# Mutating an antibody Fv against the RecR Toprim domain

The target was the Toprim domain of recombination protein RecR from Carboxydothermus hydrogenoformans.

Target sequence: RLLMVVEEAKDVAAMERTGSFNGIYHVLHGVLSPIKGIGPEDLKVRELLLRLSREPVEEIIIATNPTVEGEATAMYLASLLKPLNFKVTRIAHGLP

Starting Fv, numbered sequentially along each chain: VH: QITLKESGPTLVKPTQTLTLTCTFSGFDLITDLVGLSWIRQPPGKALEWLASIGMEVLKLYNPSLKSRLTVTKDTSKNQVVLTMTNMDPVDTATYYCARHDPSDLVYWGQGTLVTVSS VL: DIQMTQSPSSLSTSVGDRVTITCRASQDISNELAWYQQKPGKAPKLLIYDASTLQSGVASRFSGSGSGTDFTFTISSLQPEDVATYFCQQRYTPHTTFGQGTKLEIK

The predicted pose of the binder on its target:
């Protein structure tokens, strides 16, 4: 079972419109931003971890935007999950 | 220096609840972003993963034992606690705690033998 | 769960011999396999991770190879101190599983 992590609810609609992903979504409702004072506790990270504790997930695809903040968020999530052997991947931009 | 040590009872009667504590030093689960696992080994048999705990509320359990297992942490004491209910003689094993590193399970406790018998 | 099957279950050979132990996964696990050595009364010691990467401080006579489902662990020249049980472990999923072990003895 695939889980895709997105920044906002509108990203789910955009991805569903492509028809290229068949899995479940988790919406963070933002990204890490030191300038804006947005840390992990301001995002739905705890809820993601609770979800992963309950549901079998084969792969977690981090689909935050390719911005400094989106990449930082991806790196943070990977650092939480990879030590426990979760398969964590970054979305490939420009897929054929 | 990274160390882990298992503590708890060495003898448990059938149906009782086992509580084991892993006390660790030389690292912090949160700031070092590492996980900790409980793994057991019945005498002469293969290792069996029981449970893992990561940051915050991330907890994973062996599906065949999930109804009997609870893992918790006390970050102020550098301790992780495993609780296993309804113990049976087949649960007799050496119980280990080990740290999950990106490269694999490098740091293990010495293990504690738990015998389940009347 | 991903089952890990080791072969042989036990092995008796001479000092200086080449030792080969195999591990088969019930599904493709890429290179996410580790090898451990365990001596009686001791915790396992990591020797090899990612199928072929030697852990720091481990003797060069130990090696590993393979990917997918079939993996091989080799001791190029058996030493007396290598008497132990050897386990493989998959880390492809969070539900890590171990092989049943191969007990290695000297004739």
């Amino acid at each position: 079972r695939l889980l895709m992590v997105v920044e906002e609810a509108k990203d789910v609609a955009a991805m569903e419109r492509t028809g290229s992903f068949n899995g479940i979504y988790h919406v963070l409702h933002g990204v890490l931003s030191p300038i804006k004072g947005i840390g992990p506790e301001d995002l739905k990270v705890r809820e993601l971890l609770l979800r992963l504790s309950r549901e079998p997930v084969e792969e977690i695809i981090i689909a935050t935007n390719p911005t400094v903040e989106g990449e930082a968020t991806a790196m943070y999530l990977a650092s939480l999950l990879k030590p426990l052997n979760f398969k964590v991947t970054r979305i490939a931009h420009g897929l054929p | 220096q990274i160390t882990l040590k298992e503590s708890g009872p060495t003898l448990v009667k059938p149906t009782q609840t086992l509580t084991l504590t892993c006390t660790f030093s030389g690292f912090d689960l949160i700031t070092d972003l590492v996980g900790l696992s409980w793994i057991r080994q019945p005498p002469g048999k293969a290792l069996e993963w029981l449970a893992s705990i990561g940051m915050e509320v991330l907890k994973l359990y062996n599906p065949s034992l999930k109804s009997r297992l609870t893992v918790t942490k006390d970050t102020s004491k550098n301790q992780v606690v495993l609780t296993m209910t309804n113990m049976d003689p087949v649960d007799t094993a050496t119980y280990y705690c080990a740290r999950h590193d990106p490269s694999d399970l490098v740091y293990w406790g010495q293990g504690t033998l738990v015998t389940v018998s009347s | 769960d991903i089952q890990m099957t080791q072969s042989p279950s036990s092995l008796s050979t001479s000092v200086g011999d080449r030792v080969t132990i195999t591990c088969r996964a019930s599904q493709d696990i890429s290179n996410e396999l580790a090898w451990y050595q365990q001596k009686p009364g001791k915790a396992p010691k990591l020797l090899i991770y990612d199928a072929s990467t030697l852990q720091s401080g481990v003797a060069s006579r130990f090696s590993g190879s393979g990917s997918g489902t079939d993996f091989t662990f080799t001791i190029s020249s058996l030493q007396p101190e290598d008497v132990a049980t050897y386990f493989c472990q998959q880390r492809y999923t969070p539900h890590t599983t171990f092989g049943q072990g191969t007990k290695l003895e000297i004739k």

All structures and binding effects described here were computed, and none was measured.

## Step 1: VH position 58

VH Leu58, which lay against target Leu49, Leu84 and Phe86, was mutated to Ala. The change greatly decreased predicted affinity relative to the starting design. No reliable binding pose emerged, probably because a methyl group could not reach far enough into this hydrophobic patch.

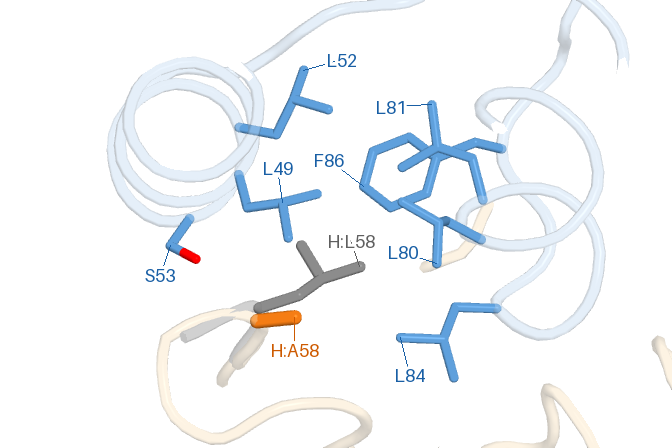
VH Leu58 (gray) to Ala (orange), overlaid on the earlier pose, with target residues including Leu49, Leu84 and Phe86 in blue. Each close-up shows one of several predicted models, with close polar atoms joined by dashes; the text counts only contacts that most of the models share.

## Step 2: VH position 58

VH Leu58 to Gly removed the whole side chain facing target Leu49, Leu84 and Phe86. Predicted binding went down sharply. The complex could not be modelled with confidence, again suggesting a need for nonpolar bulk here.

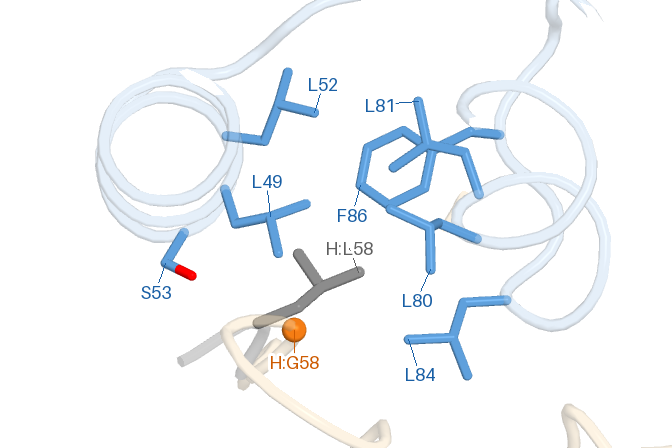
VH Leu58 to Gly, overlaid on the earlier pose near target Leu49, Leu84 and Phe86.

## Step 3: VH position 33

VH Leu33 to Gly trimmed a CDR-H1 residue that grazed target Ser79, Leu80 and Pro83. Predicted binding improved, and this variant became the running best.

Gly33 only brushed target Pro83, while VH Leu58 lost contact with target Leu49 and VL Pro94 with target Asn85. These changes did not explain the gain.

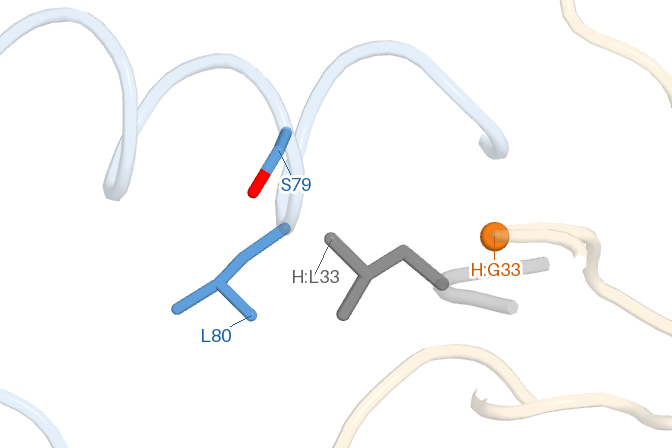
VH Leu33 to Gly beside target Ser79 and Leu80.

## Step 4: VH position 36

VH Leu36 to Ile altered a residue with no lasting target contact. In predicted binding, the variant fell far short of the running best. Ile36 also stayed clear of the target, so any explanation was indirect: branching nearer the backbone may have disturbed packing within VH.

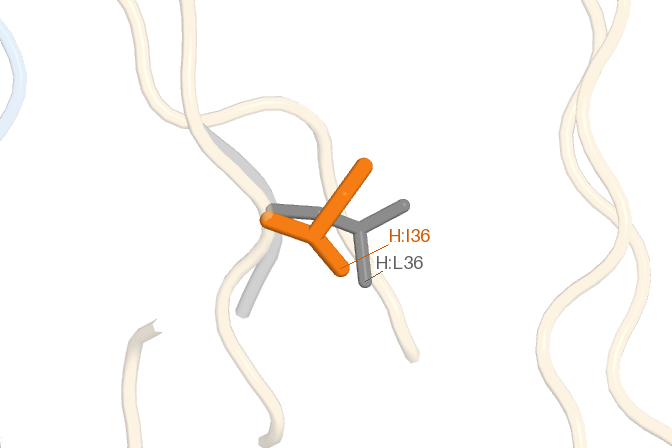
VH Leu36 to Ile, with no target residue near enough to be drawn.

## Step 5: VH positions 30, 58 and 100, VL position 91

This step combined VH Ile30 to Gly, Leu58 to Gly and His100 to Lys with VL Arg91 to Asn. VH Ile30 had no stable target contact, VH Leu58 met target Leu52, Leu84 and Phe86, and VH His100 rested on target Leu84. VL Arg91 formed a backbone hydrogen bond with target Asn85.

Together, the mutations greatly decreased predicted affinity, and no dependable pose remained. Given step 2, VH Gly58 alone might have sufficed.

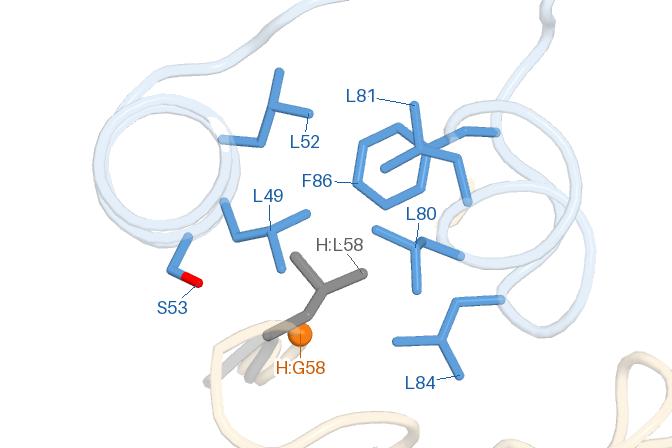
VH Leu58 to Gly, overlaid on the earlier pose near target Leu52, Leu84 and Phe86.

## Step 6: VH positions 33 and 59, VL positions 32 and 94

The mutations were VH Gly33 to Thr and Lys59 to Gly, with VL Glu32 to Thr and Pro94 to Glu. VH Gly33 grazed target Pro83, and VH Lys59 made a backbone hydrogen bond to target Ser53. VL Glu32 formed a salt bridge with target Lys87, and VL Pro94 lay on target Phe86.

Modelled binding dropped steeply, leaving the pose uncertain. Removing an ion pair and placing a charge by an aromatic ring were plausible costs, but neither was tested alone.

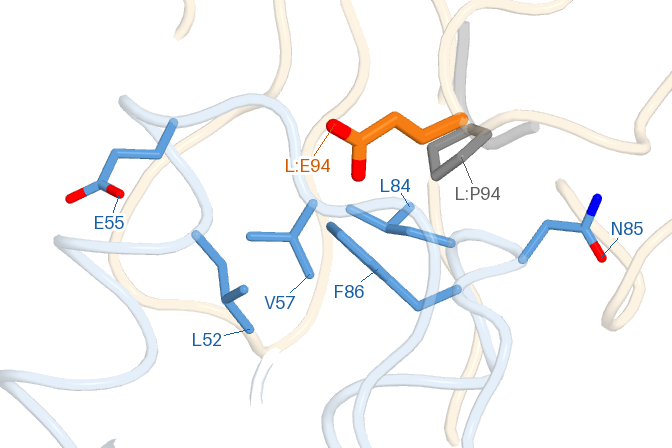
VL Pro94 to Glu, overlaid on the earlier pose near target Leu84, Asn85 and Phe86.

## Step 7: VH position 35

VH Gly35 to Ala added a methyl group where CDR-H1 skimmed target Pro83 and Leu84. Predicted binding weakened relative to the running best.

Ala35 settled against target Leu84 and VH Leu58 regained target Leu49, but VH Ser52 lost its contact with target Leu84. The methyl group may have displaced existing packing in a tight space.

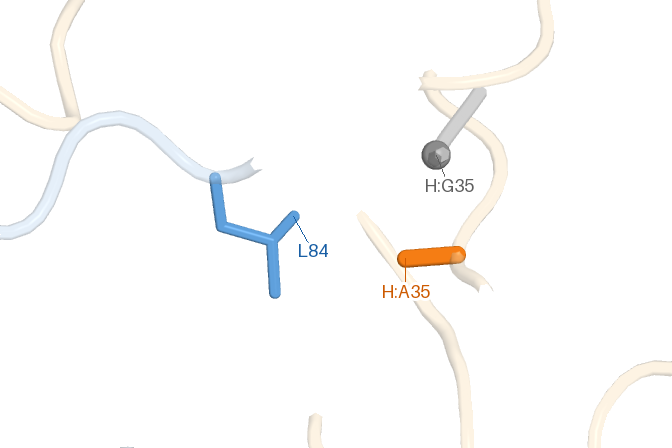
VH Gly35 to Ala beside target Leu84.

## Step 8: VH positions 28, 33, 100 and 105

VH received Asp28 to Asn, Gly33 to Leu, His100 to Arg and Leu105 to Asp. Positions 28 and 105 had no persistent target contact, Gly33 brushed target Pro83, and His100 lay on target Leu84. The set outperformed the running best in predicted binding and was carried forward.

The restored VH Leu33 packed against target Tyr76, Ser79 and Leu80. VH Arg100 lay along target Pro83 and hydrogen-bonded to target Asn85, despite approaching the like charge of target Lys82. VH Asn28 and Asp105 made no lasting contact.

Elsewhere, VH Leu58 gained target Leu49, VH Pro102 gained target Ser79, and VL Pro94 gained target Asn85. VH Ser52 loosened from target Leu84, and the salt bridge from VL Glu32 to target Lys87 disappeared. Broader coverage of the helix and adjoining loop probably outweighed these losses, although no single mutation could be credited.

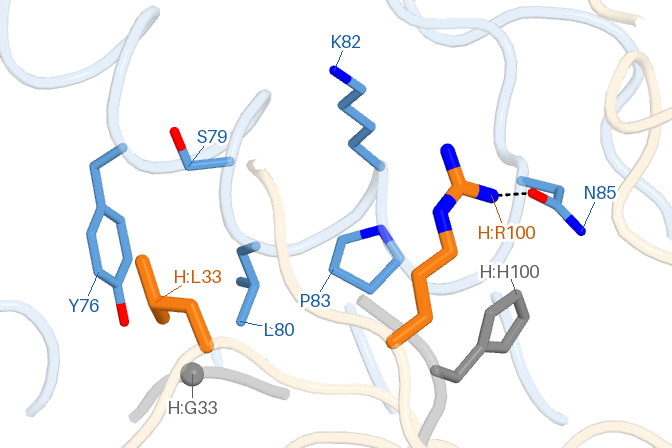
VH His100 to Arg and Gly33 to Leu, with the old binder overlaid on the new pose, near target Tyr76, Leu80, Lys82, Pro83 and Asn85.

## Step 9: VH positions 30, 33, 104 and 105

The VH mutations were Ile30 to Val, Leu33 to Asn, Asp104 to Asn and Asp105 to Leu. Leu33 covered target Tyr76, Ser79 and Leu80, and VH Asp104 formed a salt bridge with target Lys82. The other two had no regular target partner.

These changes greatly decreased predicted affinity. VH Asn33 merely grazed target Ser79 and Pro83, and the salt bridge vanished. VH Arg100 shifted from target Pro83 to Leu84, VH Pro102 left target Ser79, and VL Arg91 gained a backbone hydrogen bond to target Asn85. Losing both nonpolar packing and charge pairing was a likely cause, though the effects were not separated.

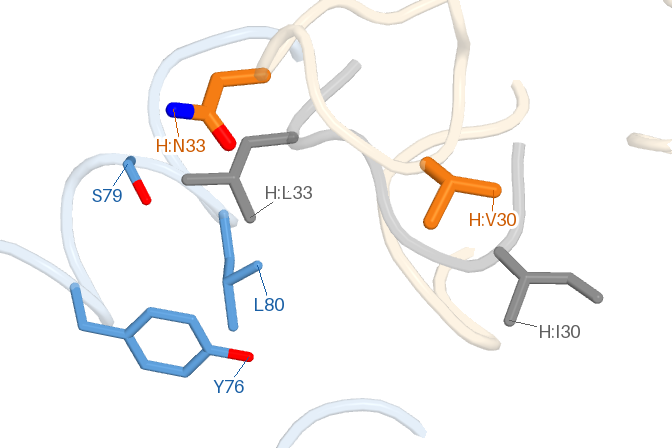
VH Leu33 to Asn and Ile30 to Val, shown with target Tyr76, Ser79 and Leu80.

## Step 10: VH positions 35, 52, 57 and 102

This step joined VH Gly35 to Leu, Ser52 to Trp, Val57 to Trp and Pro102 to Leu. Gly35 and Ser52 both skimmed target Leu84. VH Val57 lay against target Arg46, Leu49 and Leu50, and VH Pro102 against target Ser79 and Pro83. They made backbone hydrogen bonds to target Ser53 and Lys82, respectively.

Computed binding went far down, and no trustworthy pose was found. Every replacement was larger, which suggested crowding without identifying its source.

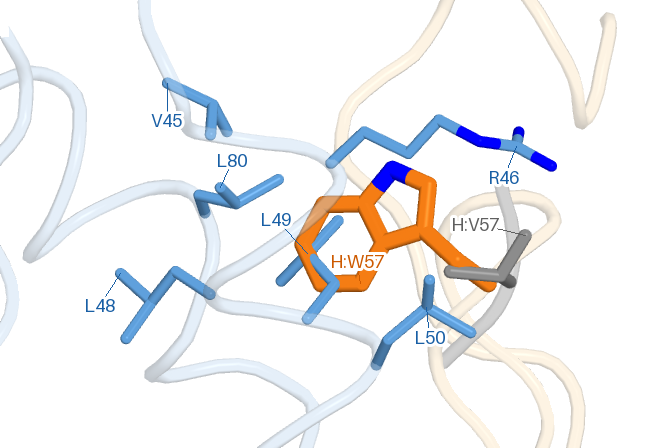
VH Val57 to Trp, overlaid on the earlier pose near target Arg46, Leu49 and Leu50.

## Step 11: VH position 58

VH Leu58 to Val shortened the side chain nestled among target Leu49, Leu52, Leu84 and Phe86. Predicted binding weakened relative to the running best.

Valine kept target Leu49 and Leu84 but missed Leu52 and Phe86, and VH Val57 lost its backbone hydrogen bond to target Ser53. The patch apparently required reach as well as hydrophobicity.

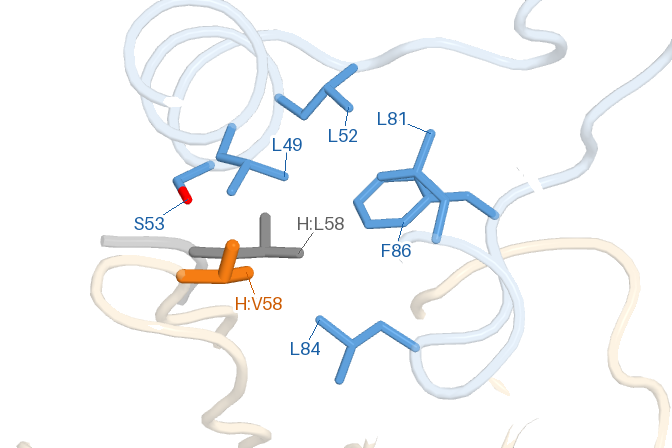
VH Leu58 to Val among target Leu49, Leu52, Leu84 and Phe86.

## Step 12: VH position 35

VH Gly35 to Ala was now made in the step 8 design, where glycine still lightly touched target Pro83 and Leu84. The variant roughly matched the running best in predicted binding and was not kept.

Ala35 packed against both residues without evident benefit. The contrast with step 7 suggested that tolerance for a methyl group depended on the surrounding residues.

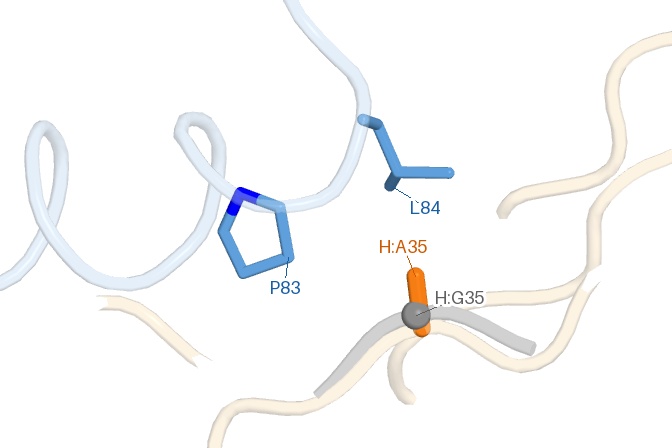
VH Gly35 to Ala beside target Pro83 and Leu84.

## Step 13: VH positions 34, 58 and 101, VL position 91

VH Val34 to Thr, Leu58 to Met and Asp101 to Asn accompanied VL Arg91 to Gly. VH Val34 and Asp101 grazed target Pro83, VH Leu58 occupied its hydrophobic patch, and VL Arg91 brushed target Asn85.

The combination greatly decreased predicted affinity. Yet methionine kept leucine's partners, the light contacts persisted, and VH Arg100 no longer sat close to target Lys82. The contacts offered no explanation for the decline.

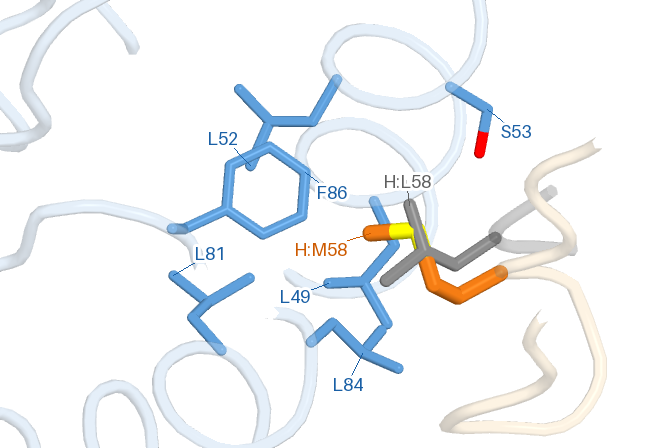
VH Leu58 to Met among target Leu49, Leu52, Leu84 and Phe86.

## Step 14: VH position 35

VH Gly35 to Gln placed a long polar side chain where glycine skimmed target Pro83 and Leu84. Predicted binding fell steeply.

Gln35 packed against both and hydrogen-bonded to the backbone of target Pro83, but VH Leu58 lost target Phe86. The added bulk probably won local contacts at the expense of the central hydrophobic fit.

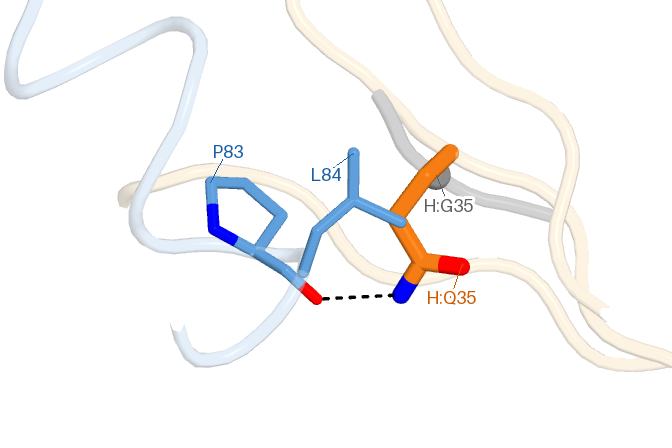
VH Gly35 to Gln beside target Pro83 and Leu84.

## Step 15: VH positions 52, 55 and 102, VL position 93

The mutations were VH Ser52 to Trp, Met55 to Ile and Pro102 to Glu, with VL Thr93 to His. VH Ser52 grazed target Leu84, VH Met55 rested on target Leu80, VH Pro102 engaged target Ser79, Lys82 and Pro83, and VL Thr93 brushed target Asn85.

Predicted binding was far weaker than for the running best, with no convincing pose. As in step 10, VH had gained Trp52 and lost Pro102, making both changes suspects, although neither was isolated.

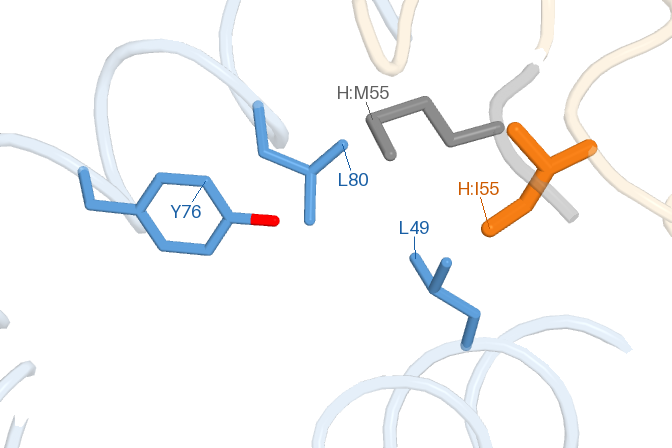
VH Met55 to Ile near target Leu49, Tyr76 and Leu80.

## Step 16: VH position 59

VH Lys59, which made a backbone hydrogen bond to target Ser53, was mutated to Ser. Its predicted binding about equalled that of the running best, which was retained. Serine preserved the bond, suggesting that the main chain mattered more here than the side chain.

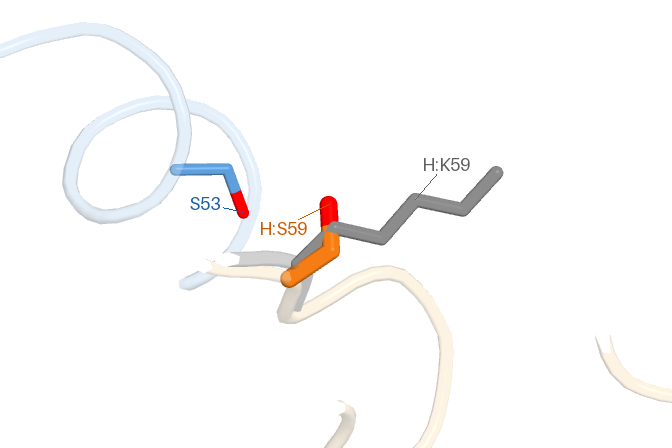
VH Lys59 to Ser beside target Ser53.

## The resulting design

The best design came from step 8 and was predicted to bind far better than the start. It differed by VH Asp28 to Asn, His100 to Arg and Leu105 to Asp, since position 33 had returned to leucine.

Final Fv: VH: QITLKESGPTLVKPTQTLTLTCTFSGFNLITDLVGLSWIRQPPGKALEWLASIGMEVLKLYNPSLKSRLTVTKDTSKNQVVLTMTNMDPVDTATYYCARRDPSDDVYWGQGTLVTVSS VL: DIQMTQSPSSLSTSVGDRVTITCRASQDISNELAWYQQKPGKAPKLLIYDASTLQSGVASRFSGSGSGTDFTFTISSLQPEDVATYFCQQRYTPHTTFGQGTKLEIK

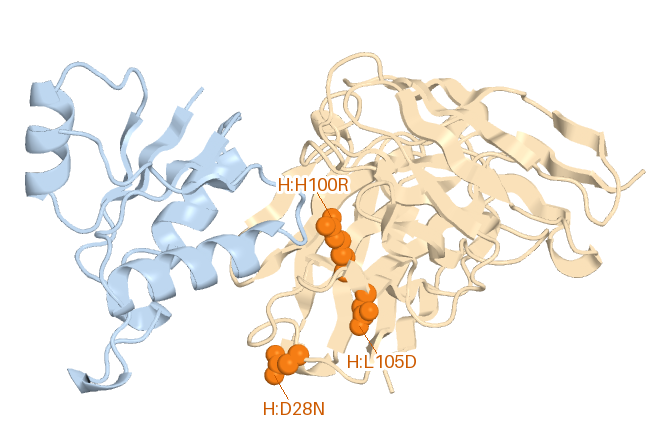
The final complex, with the target pale blue, the binder pale orange and side chains differing from the start as orange spheres.

## What this target wanted from a binder

The predictions favored a hydrophobic CDR-H2 centered on VH Leu58, long enough to span target Leu49, Leu52, Leu84 and Phe86. Nonpolar VH Met55, Val57 and Leu60 surrounded it, supported by backbone hydrogen bonds to target Ser53 and a salt bridge from VH Glu56 to target Arg46. VH position 59 accepted lysine or serine.

The favored design also placed VH Leu33 and Pro102 against the helix around target Ser79, VH Arg100 at target Pro83 and Asn85, and acidic VH Asp104 opposite target Lys82. VL Pro94 covered target Asn85 and Phe86, and VL Tyr92 hydrogen-bonded to target Lys87. Their individual contributions were less certain, and glycine had been preferred at VH 33 in the starting context.

The predictions argued against shortening VH Leu58, exceeding alanine's size at VH 35, where glycine was safest, and replacing VH Leu36 with isoleucine. Combinations that added bulk at VH 52 or removed salt bridges also fared poorly. Overall, they favored preserving the hydrophobic fit over adding contacts that disturbed it.